# A minibinder against bacterial S-adenosylmethionine decarboxylase

Our target was a bacterial S-adenosylmethionine decarboxylase proenzyme, precursor of an enzyme in polyamine synthesis. The site combined strands, a neighboring helix and nearby loops.

The target sequence: MDTRGRHLLVEYHGCAEGLLDDLAAVEALMNRAAVAANTTVVASVFHPFQPQGVSGVVVIEESHLSIHTWPEYGYAAVDFYTCGQGIPEEAHAVLREGLGAERAEVMTIDRGLALRGRGCRVRAHVAEGSDGTVSYREPAPSESAPRPAARGEAAP

The starting binder, 89 residues long: GPDGTISPEEFREVKATMETHIARHNKIKAKYEATGKISLKNMLLADDGLSVIQDLYDQYGHLSPELREIAAKAIPIMREFVDHLKKHN

The predicted pose of the binder on its target:
């Protein structure tokens, strides 16, 4: 439990127009997300880019949250890294809603030294659609991986 | 600690952690059973709860029969729900 943490890597797609290039709004939303995750904000830095886009980090007592936006694609890449007292899934919920993202994709990762158990590993990969439907994603299959045959299809 | 002993304080902390995560998992399960729907947040939290209980079982189950029993009873139930979510979502 000394180094144990949870890391969420999040892809937000179809975000609301204008929001991803608004430095003050992105900063406020990221700080709100940190509070929702039951974490304590220590400091933050946010930087605007030319011609557009924002990058920022919120340092919390136990790790960080970060964001980089591509307003031209309505896309934001986010990570939430916290130890076991924080609830990064709550930060995701705040950001999904606040960014107006139409869909999201989340990869969850366990971090830390492997003491008597699991060390660093990918735990889950989940996607959320525009209608709120959620699905697990499998690792990408190799090109030769079989697929279930459709009824009536001839096998090769 | 995990050095082969558990203090009364450590026991209370681990037990409280187990109970908290089991209760959260059960609340998520009950909401899903009532609505037939699950948010991405709750799907991730259900998975996290199972992972936490499994890790605490692995770390402390051999140090305390009570902690072992709490985790051993919870894990199959929690895993069944997570597996169900994976099949239907």
């Amino acid at each position: 439990m000394d180094t144990r943490g949870r890391h969420l890597l999040v892809e937000y797609h179809g975000c609301a127009e204008g929001l991803l290039d608004d430095l003050a709004a992105v900063e406020a939303l990221m700080n709100r997300a940190a509070v929702a995750a039951n974490t304590t904000v220590v400091a933050s830095v946010f930087h605007p880019f030319q011609p557009q886009g924002v990058s920022g980090v919120v340092v919390i007592e136990e790790s960080h949250l970060s964001i980089h936006t591509w307003p031209e694609y309505g896309y934001a890449a986010v990570d939430f890294y916290t130890c076991g007292q924080g609830i990064p899934e709550e930060a995701h919920a705040v950001l999904r809603e606040g960014l107006g993202a139409e869909r999201a994709e989340v990869m969850t990762i366990d971090r830390g030294l492997a003491l008597r158990g699991r060390g660093c590993r990918v735990r889950a990969h989940v996607a959320e659609g525009s209608d709120g439907t959620v699905s697990y994603r499998e690792p990408a299959p190799s090109e030769s991986a079989p697929r279930p045959a459709a009824r009536g299809e001839a096998a090769p | 600690g995990p050095d082969g002993t558990i203090s009364p304080e450590e026991f209370r902390e681990v037990k409280a952690t187990m109970e908290t995560h089991i209760a959260r998992h059960n609340k998520i399960k009950a909401k899903y059973e009532a609505t037939g729907k699950i948010s991405l947040k709750n799907m991730l939290l259900a998975d996290d709860g199972l992972s936490v209980i499994q890790d605490l079982y692995d770390q402390y189950g051999h140090l305390s029969p009570e902690l072992r029993e709490i985790a051993a009873k919870a894990i199959p139930i929690m895993r069944e729900f997570v597996d169900h979510l994976k099949k239907h979502n």

The target's strands presented Val106, Val126, Val134 and Tyr136, its helix Glu89 and Glu90, and its strands and loops several arginines. The binder met them mainly through its second helix. A script chose the substitutions, each made on the current lead, the best design so far. All structures and binding effects here were computed, not measured, and may be mistaken.

## The second helix and the valines

Leu40 to Ala, placed in the starting binder, shifted predicted binding favorably and gave us a new lead. Leucine had rested against the target's His92, Val106, Val126, Glu128 and Val134, while alanine kept only Glu128 and Val134. Less contact did better, suggesting that leucine had crowded this spot.

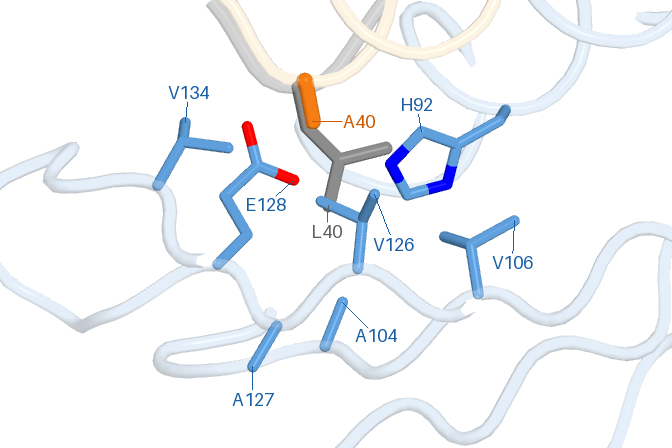
Leu40 to Ala near the target's His92, Val106 and Val126, with the old side chain gray, the new one orange and target residues blue. In every panel, a dashed line is a polar contact in that particular model; only those that persist from model to model count as bonds in the text.

We next evaluated Ala40 to Met with Lys41 to Tyr. This mutant was predicted to bind far more weakly than the current lead. Methionine reached back to the target's His92 and valines, and tyrosine replaced a salt bridge to the target's Glu90 with a hydrogen bond. Either crowding or the lost charge could have been responsible.

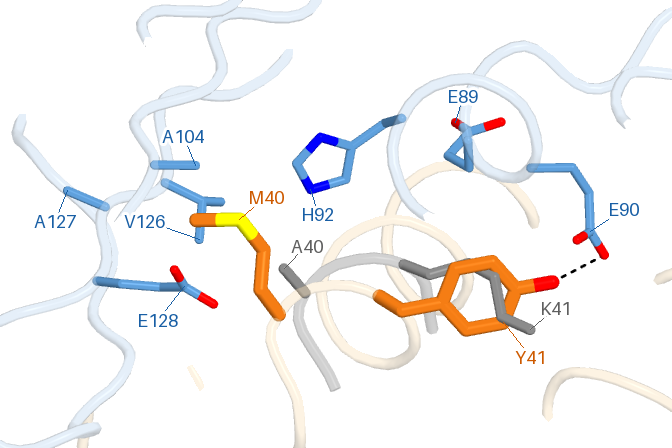
Ala40 to Met and Lys41 to Tyr, with the target's Glu90, His92 and Val126.

For Leu44 to Trp, the direction of predicted binding was sharply downward. Leucine had nestled against the target's Glu89, Val106 and Val126, and the mutant could not be placed reliably. The large indole probably did not fit there.

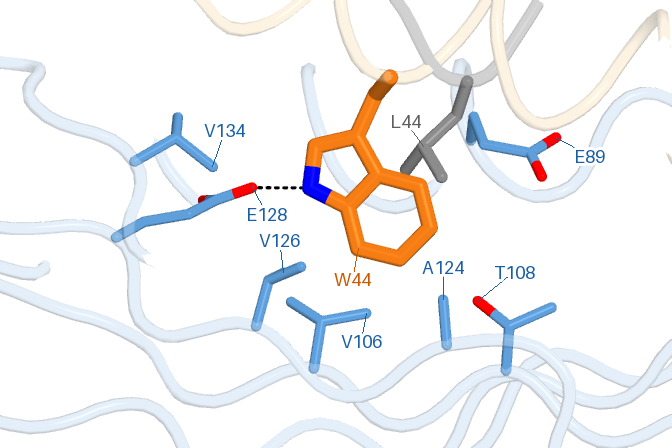
Leu44 to Trp beside the target's Glu89, Val106 and Val126.

## The polar stretch and the third helix

Per the model, Leu45 to Phe, Asp48 to Pro, Asp58 to Glu and Gln59 to Glu together probably impaired recognition severely. Leu45 had touched the target's Glu89, Asp48 had paired with its Arg6 and Arg123, and the other two lay by its Arg116. No dependable binding mode emerged. A mid-helix proline was a natural suspect, though untested alone.

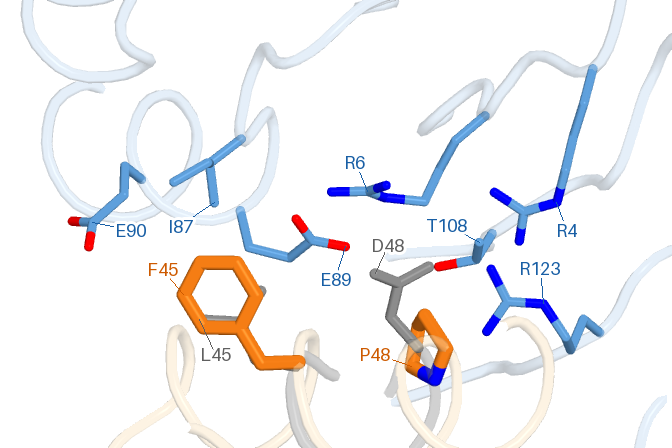
Asp48 to Pro and Leu45 to Phe, laid onto the earlier pose, near the target's Arg6, Glu89 and Arg123.

Asp55 to Gln left predicted binding about where it was, and we kept the current lead. Salt bridges to the target's Arg4 and Arg118 gave way to a hydrogen bond with Arg4, so this charge appeared dispensable.

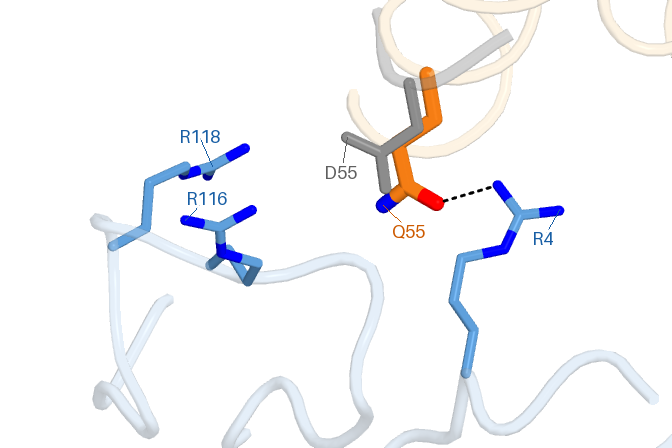
Asp55 to Gln with the target's Arg4, Arg116 and Arg118.

Then came Gln59 to Leu with Lys86 to Glu, a mutant expected to bind far more weakly. Gln59 had only grazed the target's Arg116, while Lys86, on the binder's third helix, had lain against the target's Tyr136. The mutant's placement was too uncertain to say which change mattered.

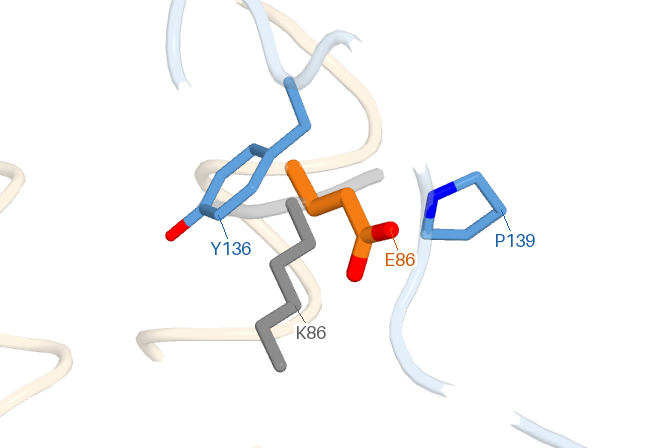
Lys86 to Glu near the target's Tyr136 and Pro139.

With Lys86 to Trp alone, predicted binding fell steeply, again without a trustworthy pose. Lysine's slender, flexible chain may have suited the target's Tyr136 in a way that a rigid double ring could not.

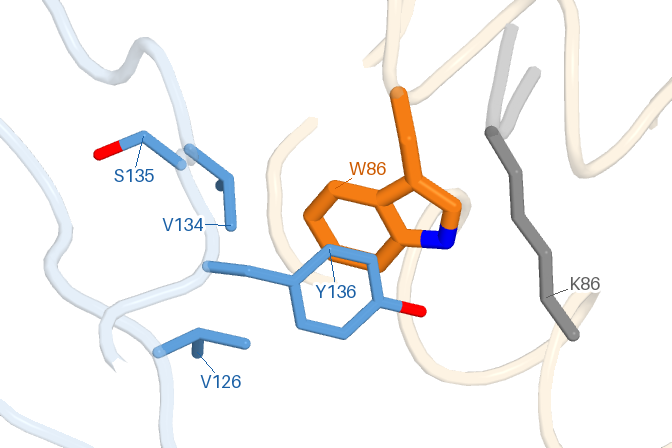
Lys86 to Trp beside the target's Val134, Ser135 and Tyr136.

Ala40 to Tyr, Asp47 to Ile, Asp48 to Glu and Gln59 to Asp probably did great harm to recognition, the model indicated. Tyrosine met the target's His92 and Val106, and isoleucine gave up a salt bridge to its Arg123. Glu48 kept a bridge to the target's Arg6 but sat near its acidic Glu89 and Asp110, while Asp59 paired with its Arg118. The whole binder shifted, and new salt bridges elsewhere evidently did not compensate.

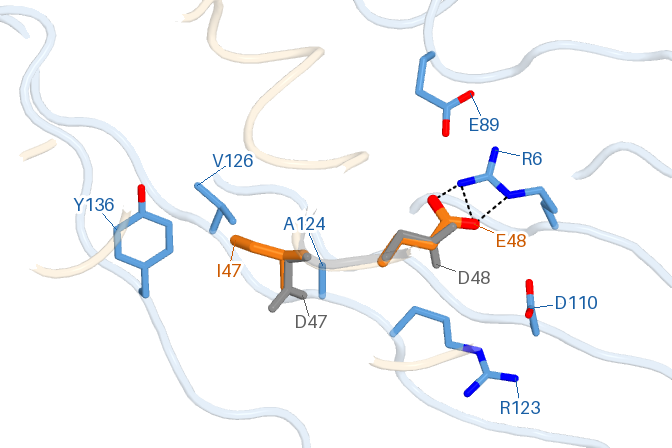
Asp48 to Glu and Asp47 to Ile, with the old binder laid onto the new pose, near the target's Arg6, Glu89 and Arg123.

## Across the face and around the rim

Met43 to Phe, Val52 to Ala, Asp55 to Glu and Asp58 to His together moved predicted binding favorably, and all four entered the current lead. Phenylalanine kept methionine's partners, the target's Val126 and Tyr136, and perhaps fitted them more snugly. Position 52 had no lasting contact either way, Glu55 lost the salt bridges, and His58 only brushed the target's Arg116. The binder's Asp47 gained a backbone hydrogen bond to the target's Arg123. No single substitution could be credited.

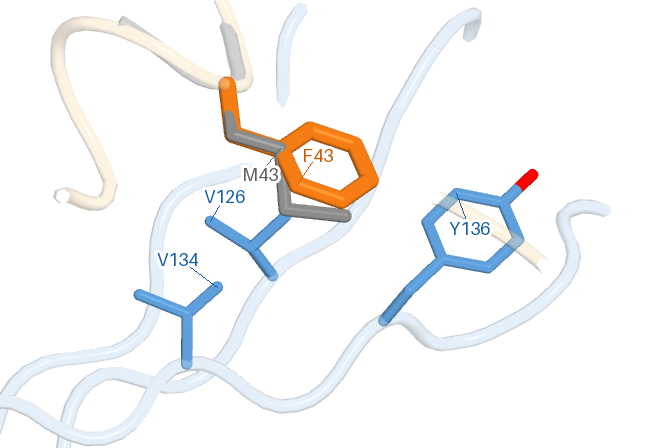
Met43 to Phe with the target's Val126, Val134 and Tyr136.

We evaluated Arg24 to Tyr, on the first helix, and the mutant was predicted to bind more weakly. A glancing contact with the target's Ile87 became one with its Glu90, and the binder's Lys41 lost touch with the target's Ala93. These small changes did not clearly explain the decline.

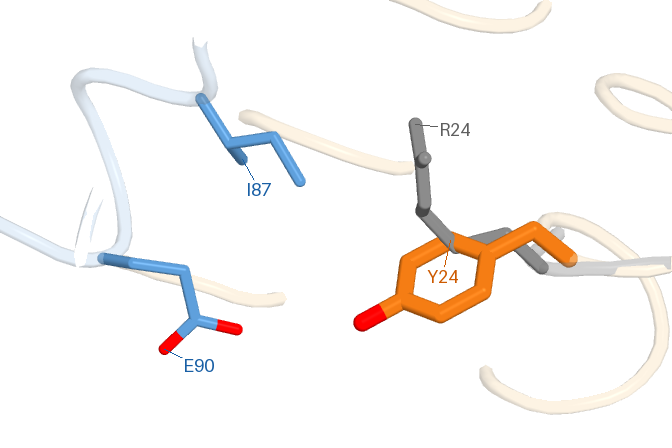
Arg24 to Tyr near the target's Ile87 and Glu90.

For Lys86 to Phe with Asn89 to Val, the computed direction was downward. Phenylalanine still met the target's Tyr136 and added its Arg147. Valine, at the binder's tail, kept the backbone hydrogen bond to Tyr136 and touched the target's Val134. The pose shifted, however, so the added contacts may have come at the cost of overall fit.

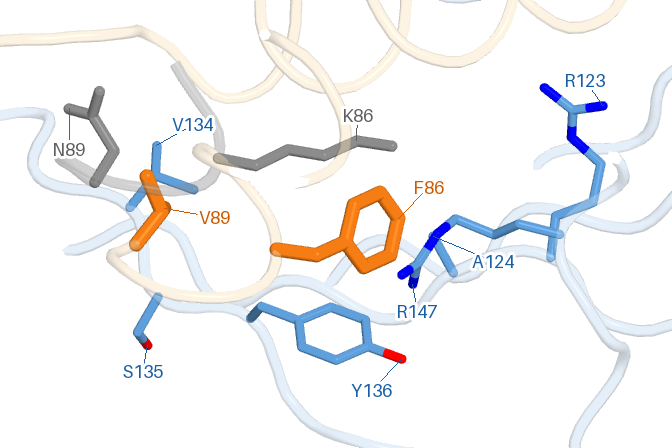
Asn89 to Val and Lys86 to Phe, with the target's Val134, Tyr136 and Arg147.

Per the model, changing Lys41, Asp47 and Glu55 each to Phe, along with Asn89 to Lys, probably weakened recognition drastically. No reliable complex formed. Lys41 and Asp47 had made salt bridges to the target's Glu90 and Arg123, Glu55 had skimmed its arginines, and Asn89 had bonded to its Tyr136 backbone. Oily rings were plausibly poor partners for such charged surroundings.

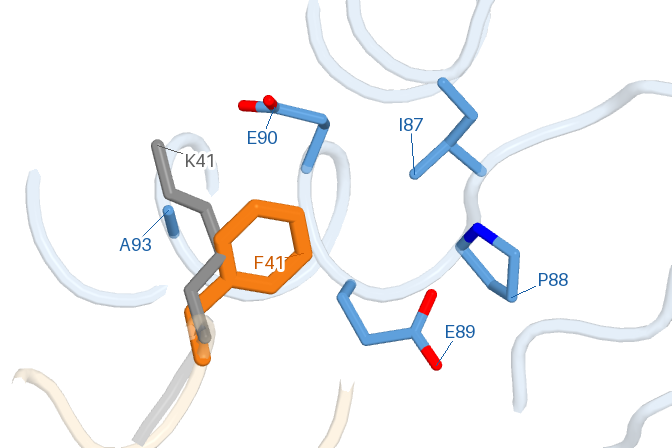
Lys41 to Phe, laid onto the earlier pose, near the target's Glu89, Glu90 and Ala93.

## Facing the arginines

Asp47 to Glu left predicted binding essentially unchanged, so aspartate stayed. The longer acid lost the backbone hydrogen bond to the target's Arg123 but kept the salt bridge and touched its Ala124. Either acid seemed to serve.

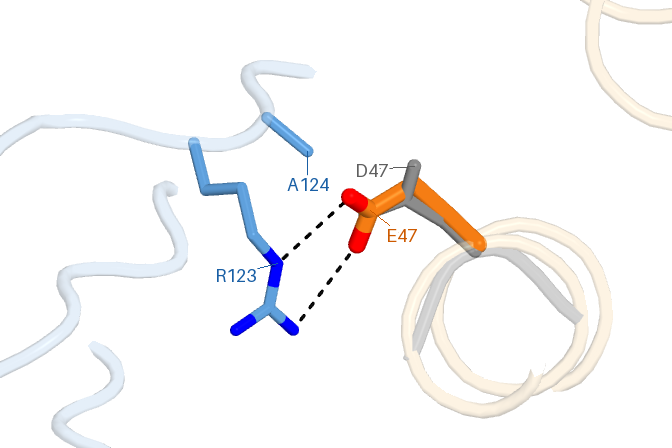
Asp47 to Glu with the target's Arg123 and Ala124.

We then evaluated Asp48 to Asn with Gln59 to Asp. This mutant was predicted to bind more strongly and became the current lead. Asp48 had bridged the target's Arg6 and Arg123 but sat close to its negatively charged Glu89. Neutral asparagine hydrogen-bonded to both arginines, presumably without that repulsion. Gln59 had lacked a steady partner, whereas aspartate formed salt bridges with the target's Arg4 and Arg116. Either or both could have helped.

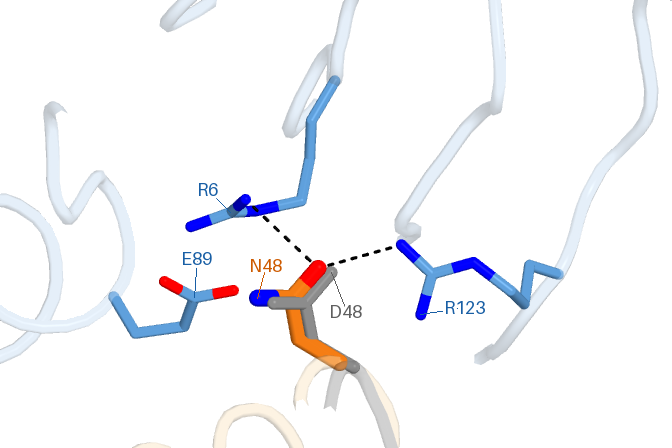
Asp48 to Asn among the target's Arg6, Glu89 and Arg123.

For Ala40 to Leu, Asn48 to Asp, His58 to Asp and Asp59 to Gln, all returns to starting residues, predicted binding went sharply downward. Leucine again pressed against the target's His92 and valines, and Asp48 again approached its Glu89. Asp58 only grazed the target's Arg116 and Arg118, and position 59 lost its salt bridges.

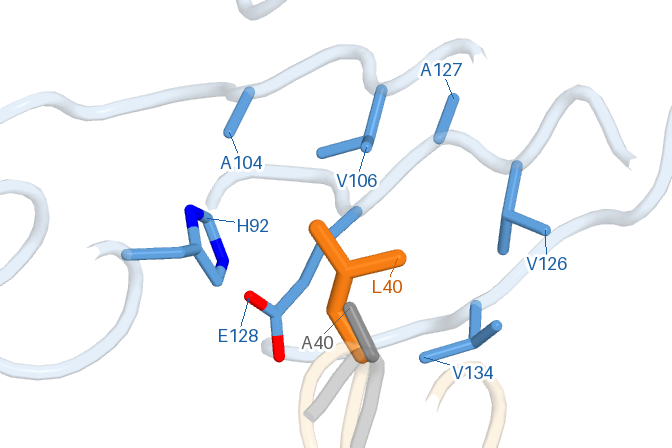
Ala40 to Leu beside the target's His92, Val106 and Val126.

## What this target wants

The best design overall carried Ala40, Phe43, Asn48, Ala52, Glu55, His58 and Asp59. It was predicted to bind far better than the start, with a confidently modelled interface.

Its sequence: GPDGTISPEEFREVKATMETHIARHNKIKAKYEATGKISAKNFLLADNGLSAIQELYHDYGHLSPELREIAAKAIPIMREFVDHLKKHN

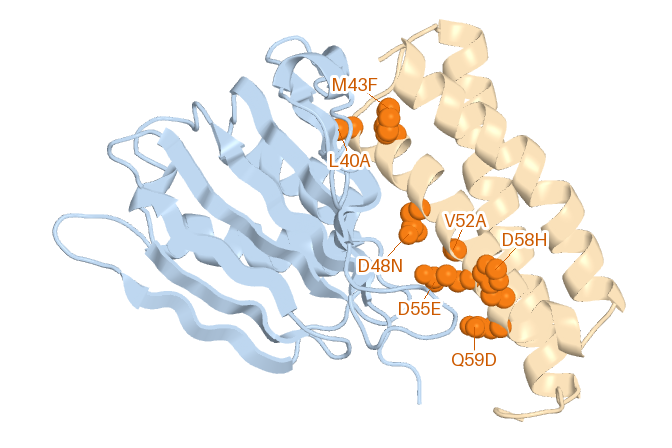
The final complex, target pale blue and binder pale orange, with side chains that differ from the start as orange spheres.

The predictions favored a closely fitted hydrophobic core: a small residue at binder position 40, leucine at 44 against the target's Val106 and Val126, and phenylalanine at 43 against its Val126, Val134 and Tyr136. That tyrosine also held the binder's Lys86 and the backbone of its Asn89.

Around the core, they favored matched polarity: the binder's Lys41 for the target's Glu90, an acid at 47 for its Arg123, neutral asparagine at 48 where its arginines and Glu89 converged, and aspartate at 59 for its Arg4 and Arg116. The choices at 41, 43, 48 and 59 were tested only in combinations. Position 55 tolerated losing its charge.

The things to avoid, on these predictions, were bulk at 40, tryptophan at 44, aromatic rings at 86 and, less certainly, proline within the second helix or oily groups in place of salt bridges.